Researcher: The site on this Eggerthellaceae oxidoreductase mixes nonpolar and aromatic side chains with charged residues and exposed strand backbone. How does a 75-residue minibinder cover the greasy parts while satisfying the polar ones?

The target sequence is: MAKKGLMIDYLLCTGCHSCEVSCKLEKNLPTGEFGIKLAEDKPWQIDDDTWEYKWIPVPTQLCDLCEDRTAEGKVPSCVLHCCSHCMHYGEIEDLAKEMSELDRKAVLFTV

The starting binder is: MIHINVLPYKGDYYLLIYVDEEGEIKRYREKELEEILKKIKEIRKKYSKEPINIIINLKGGEVYYLEDGKKIKLN

Modeller: Every structure and outcome here is a computed prediction, and none comes from an assay. Each design is compared with the baseline, the best design up to that point. The swaps are always in the binder.

Researcher: What happens with I2->V and R29->H? I2 grazes target Q61, and R29 forms a salt bridge with target D41.

Modeller: The pair ranks better and becomes the baseline. V2 still only grazes Q61, while H29 hydrogen-bonds to D41 and rests against target W44. A polar ring may suit an acid beside an aromatic, but neither swap is isolated.

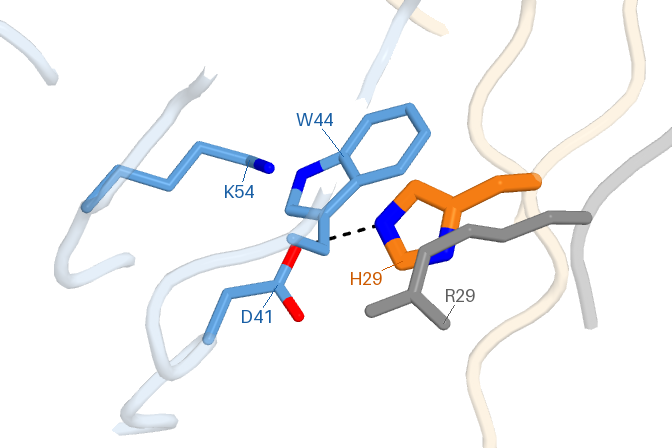
R29->H with target D41, W44 and K54; close-ups show old side chains in gray, new ones in orange and target residues in blue. Each close-up shows one of several predicted models, with close polar atoms joined by dashes; the description keeps to bonds found in a majority of the models.

Researcher: And H3->F with R27->Y? H3 touches target P59 and V111 and hydrogen-bonds to the T60 and T110 backbone. R27 bonds to the target's E40 backbone and pairs with D41.

Modeller: This design underperforms in silico. F3 finds no lasting partner, and Y27 merely leans on D41. Giving up hydrogen bonds and a charge pair probably outweighs the added ring surface.

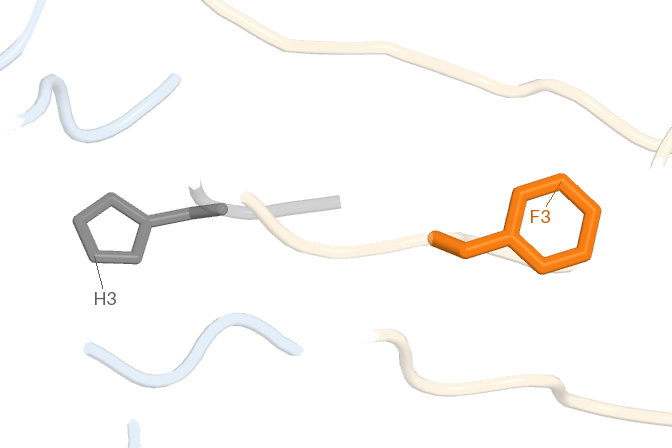
H3->F, with the old binder laid onto the new pose and no target residue close enough to draw.

Researcher: What about L7->I alone? L7 lies against target Y10 and V107.

Modeller: It is inferior by the score. I7 keeps both partners, so local contacts do not explain this. Elsewhere, binder Y9 gains contacts, while binder Y13, H29 and K31 lose hydrogen bonds to the target.

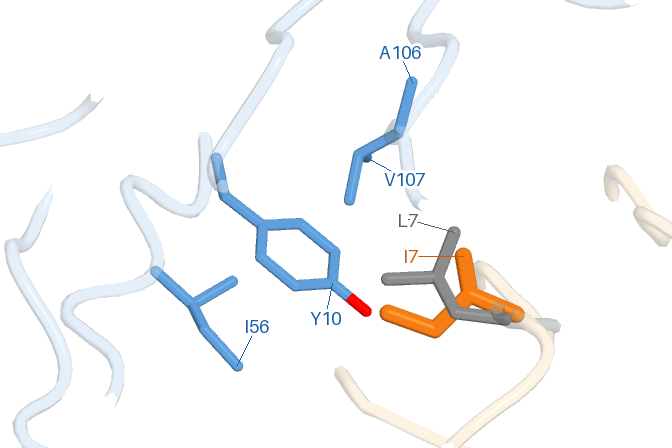
L7->I with target Y10, I56, A106 and V107.

Researcher: E21 sits in a loop, brushing target Q61. How does E21->D fare?

Modeller: It ranks worse. The shorter acid brushes Q61 too, and the same hydrogen bonds from binder Y13, H29 and K31 disappear. Nothing at the swapped position accounts for that.

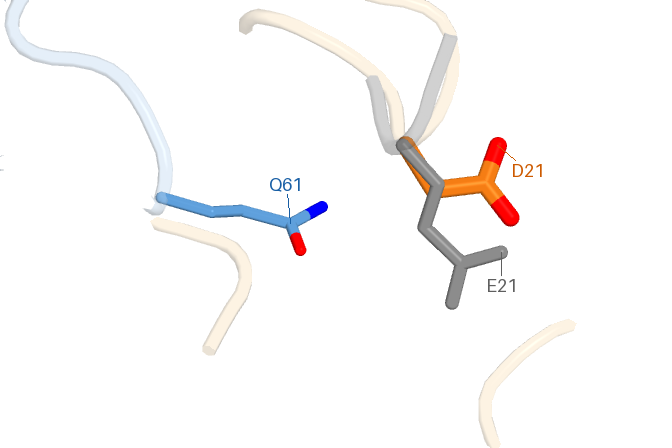
E21->D beside target Q61.

Researcher: N5, on the first strand, touches target V107, L108 and F109 and hydrogen-bonds to the L108 backbone. What does N5->M do?

Modeller: The ranking is essentially unchanged, so N5 stays. The pose shifts, and M5 lies against target V58, P59 and F109. Nonpolar contact may roughly repay the lost hydrogen bond.

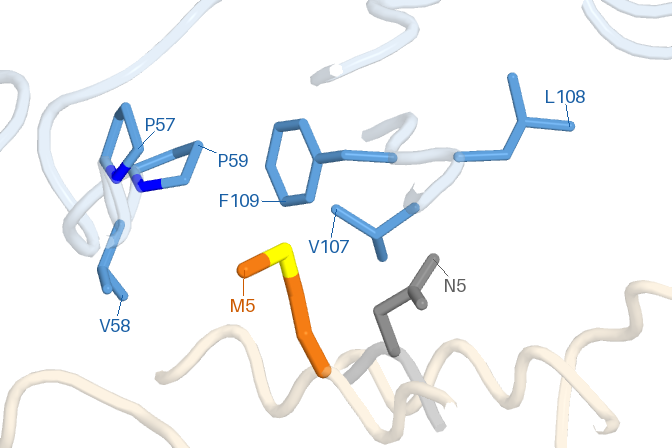
N5->M with target P57, V58, P59, V107, L108 and F109.

Researcher: Suppose L7->I comes with K10->G and Y13->S. L7 meets target Y10 and V107, and K10 skims target D103. Y13 covers target W44, I46 and E52 and hydrogen-bonds to E52 and K54.

Modeller: That combination is expected to hurt. I7 retains only V107, G10 makes a backbone hydrogen bond to target K105, and S13 has no stable contact. Removing the broad tyrosine ring is a plausible cost, though the swaps cannot be separated.

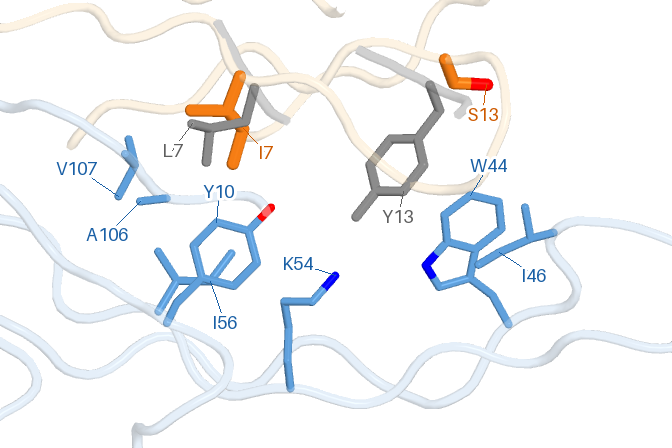
L7->I and Y13->S with target Y10, W44, I46, K54, I56, A106 and V107.

Researcher: I55, on the fourth strand, rests on target L108, F109 and T110. What about I55->Q?

Modeller: It ranks far worse. Q55 hydrogen-bonds to the L108 backbone and still touches F109, but loses its side-chain packing with L108 and T110. This patch probably favors nonpolar bulk, which the new bond does not replace.

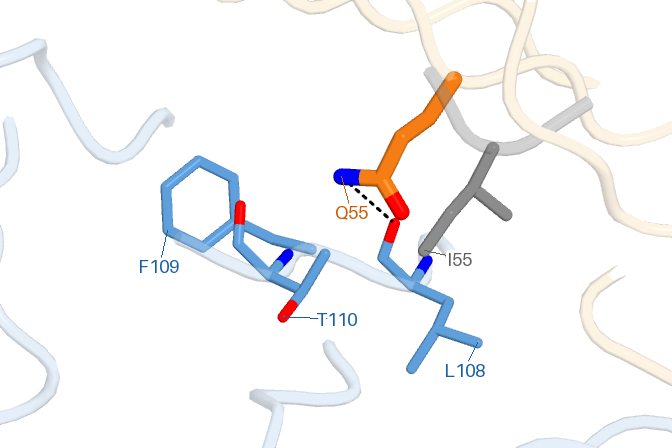
I55->Q with target L108, F109 and T110.

Researcher: How about Y9->L with L74->S? Y9 has slight contact with target K105, and L74 sits against the target helix at I92, E93 and A96.

Modeller: The design underperforms in silico. In a shifted pose, L9 reaches target W44 and E52, while S74 touches A96 and S100. Uncovering I92 may contribute, as may the lost salt bridge between binder R27 and target D41.

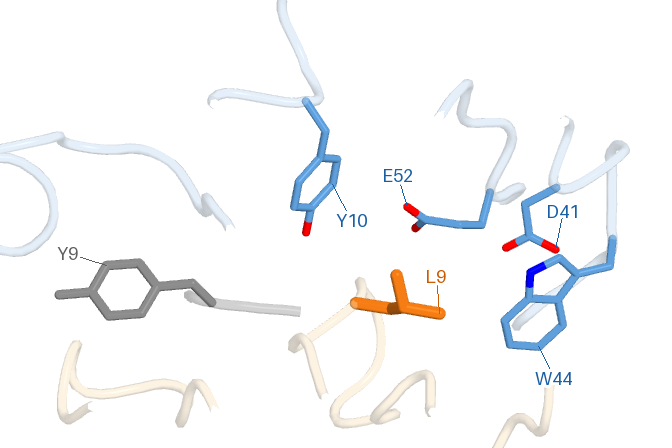
Y9->L with target Y10, D41, W44 and E52, the old binder laid onto the new pose.

Researcher: G23, on the third strand, hydrogen-bonds through its backbone to target K37. What follows from G23->M?

Modeller: This single swap ranks far better and joins the baseline. M23 lies against target F34 and K37. A flexible nonpolar chain likely suits the aromatic ring and the lysine's hydrocarbon stem, which glycine cannot cover. The pose also shifts: binder H3 now bonds to the target's P59 backbone, and binder Y13 leaves target W44, I46 and E52. The gain may therefore extend beyond the local contact.

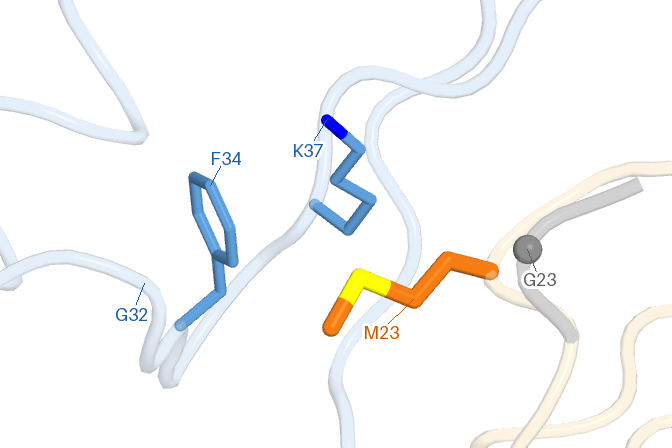
G23->M with target G32, F34 and K37, the old binder laid onto the new pose.

Researcher: Take Y14->H, L16->F and I55->V together. Y14 touches target W44, L16 lightly meets target Y10, D41, I56 and V107, and I55 covers target L108 and F109.

Modeller: They are inferior by the score. H14 keeps W44, and F16 settles against Y10, I56 and V107, but V55 reaches only L108. Less nonpolar bulk at 55 would fit the glutamine result, although any of these swaps could be responsible.

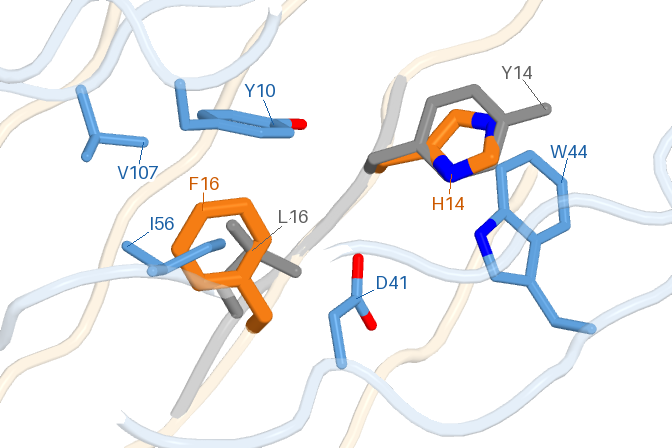
L16->F and Y14->H with target Y10, D41, W44, I56 and V107.

Researcher: What of L7->I, K10->N and Y14->L? L7 now touches target K105, K10 grazes target I46, and Y14 rests on target W44.

Modeller: This design outperforms the baseline in silico, and all three swaps carry forward. I7 contacts target Y10 and K105, L14 spans W44 and K105, and N10 makes no persistent contact. Binder Y9 also gains W44, and binder L16 gains target Y10. Fuller coverage of these aromatics may be the reason. Since L7->I alone ranks worse in the earlier pose, its effect may depend on context, or its companions may carry it.

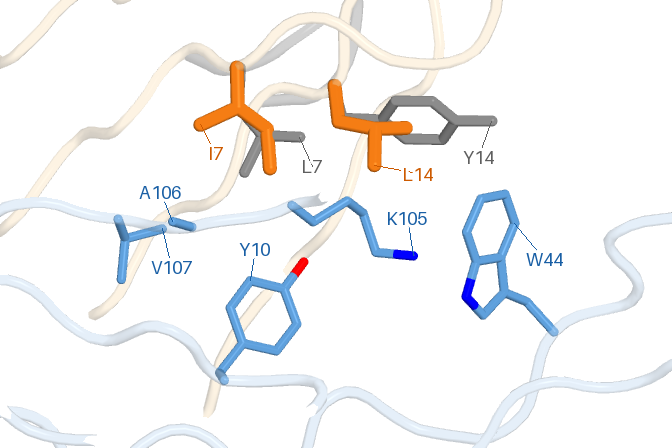
L7->I and Y14->L with target Y10, W44, K105, A106 and V107.

Researcher: I72 has no regular contact with the target. Does I72->F matter?

Modeller: It comes out about level, and I72 stays. F72 reaches the target's M1, and binder N75 gains a hydrogen bond to target S100. These peripheral contacts seem to add little.

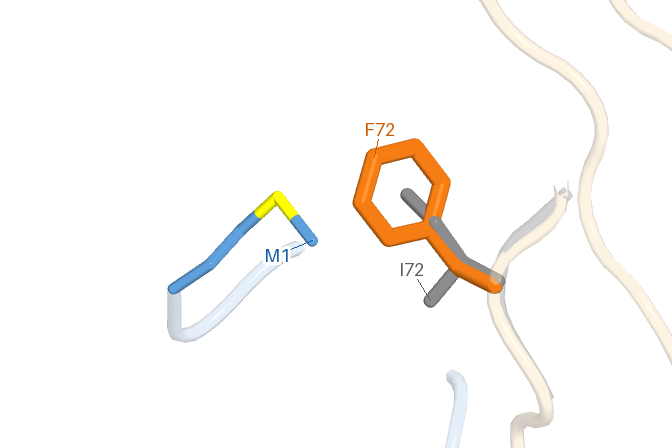
I72->F beside target M1.

Researcher: Consider H3->A, D12->Y and K71->L. H3 touches target V58 and F109 and bonds to the P59 backbone. Neither D12 nor K71 engages the target consistently.

Modeller: The set is expected to hurt badly. The pose moves, A3 only skims target P59 and T60, Y12 meets target W44, and L71 stays unengaged. Binder N5 also loses its bond to the target's L108 backbone. As with F3, removing histidine's hydrogen bonding is a suspect, but neither design isolates it.

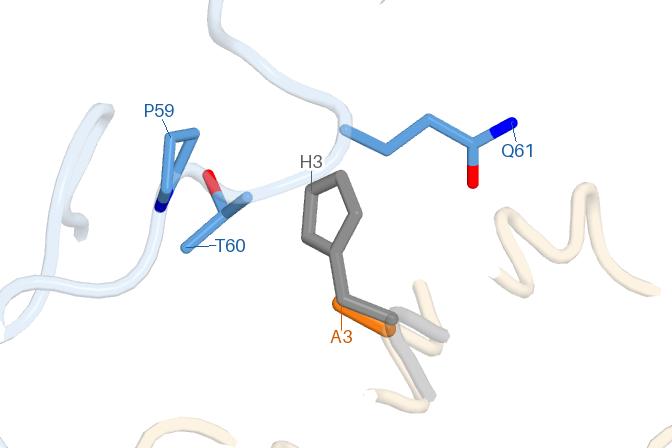
H3->A with target P59, T60 and Q61, the old binder laid onto the new pose.

Researcher: H29 now has only a glancing contact with target W44. What about H29->L?

Modeller: It ranks worse. L29 sits more firmly against W44, but binder L14 loses target K105 and binder M23 loses target K37. The local gain may come at the expense of fit elsewhere.

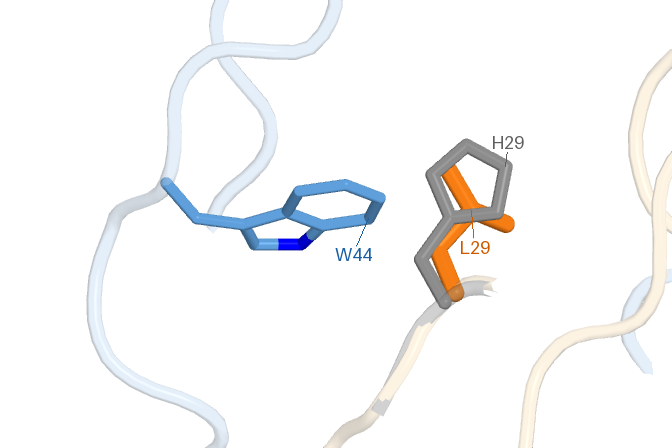
H29->L beside target W44.

Researcher: And Y18->F with L74->H? Y18 lies over target K37, A39 and V58, while L74 covers target I92, E93 and A96.

Modeller: The pair is far inferior by the score. The prediction cannot place the binder reliably, so there are no new contacts to interpret. Losing the tyrosine hydroxyl or putting a polar ring against the helix could each be the cause.

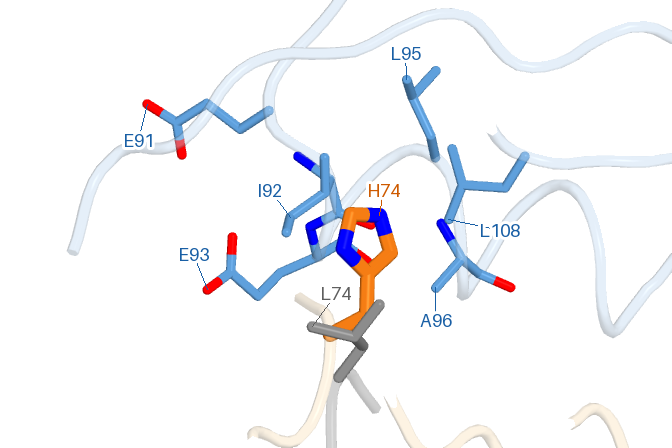
L74->H with target E91, I92, E93, L95, A96 and L108, the variant laid onto the earlier design's pose.

Researcher: What happens with L14->A, I25->V and N53->S? L14 touches target W44 and K105, and I25 touches target A39, E40 and I56. N53 rests on target T110 and bonds to its backbone.

Modeller: This design underperforms by a wide margin in silico. A14 loses its partners, and S53 hardly reaches T110. V25 makes a backbone-to-backbone hydrogen bond with E40 and touches target D41, but leaves A39 and I56. Shortening all three side chains probably removes too much contact surface.

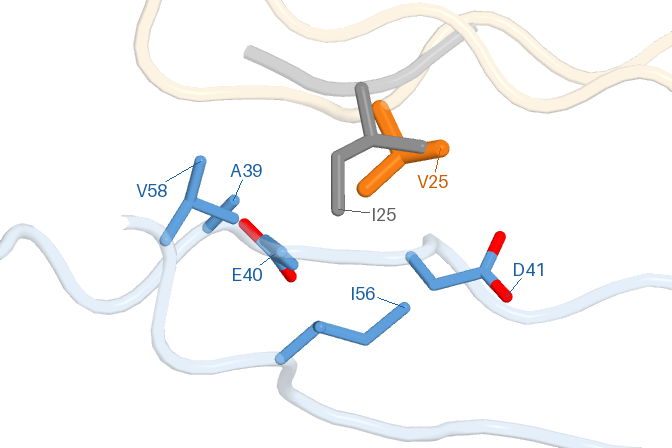
I25->V with target A39, E40, D41, I56 and V58.

Researcher: How do Y18->Q and M23->D fare? Y18 covers target K37, A39 and V58, and M23 covers target F34 and K37.

Modeller: Together they rank worse. Q18 keeps only V58. D23 forms a salt bridge with K37 and a backbone hydrogen bond with target E40, but gives up F34. An exposed charge pair competes with water, so it may not repay the lost packing at these positions.

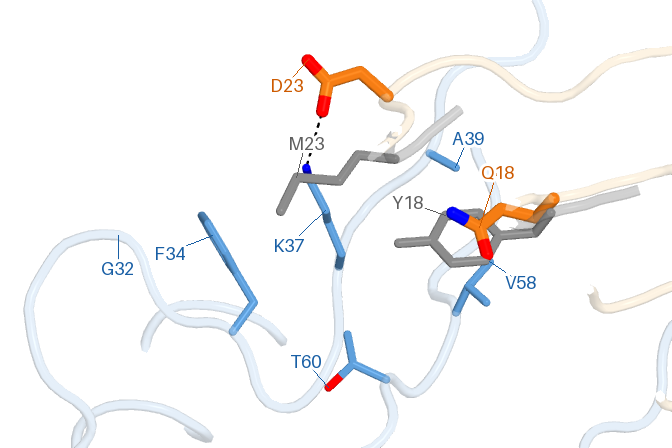
M23->D and Y18->Q with target G32, F34, K37, A39, V58 and T60.

Researcher: Which design is best overall?

Modeller: The one carrying I2->V, L7->I, K10->N, Y14->L, G23->M and R29->H. It ranks far better than the start, and its interface is predicted with confidence.

Its sequence is: MVHINVIPYNGDYLLLIYVDEEMEIKRYHEKELEEILKKIKEIRKKYSKEPINIIINLKGGEVYYLEDGKKIKLN

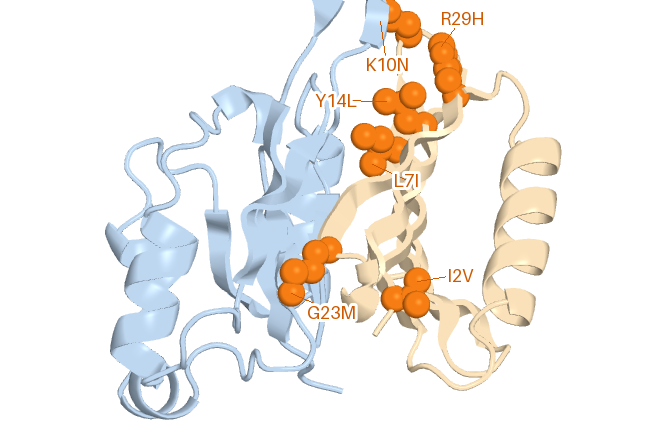
The final complex, with the target in pale blue, the binder in pale orange and side chains that differ from the start as orange spheres.

Researcher: So what does this target want from a binder?

Modeller: The predictions favor substantial nonpolar side chains on its exposed patches. The clearest single-swap evidence supports methionine at binder position 23, against target F34 and K37, and isoleucine at 55, against target L108. Combined swaps suggest keeping binder Y18 and I25 around target A39, L14 between target W44 and K105, and L74 on the helix at target I92 and A96.

They also favor polar groups with well-placed partners: binder H3 and N53 at the target's P59 and T110 backbone, and binder R27 at target D41, though that evidence also comes from combined swaps. Binder position 5 tolerates asparagine or methionine, and extra contact at 72 adds little.

They disfavor shrinking the side chains that cover the nonpolar patches, or trading that coverage for a hydrogen bond or salt bridge. Even a conservative swap needs judging across the whole interface, because its predicted cost can appear far from the changed residue.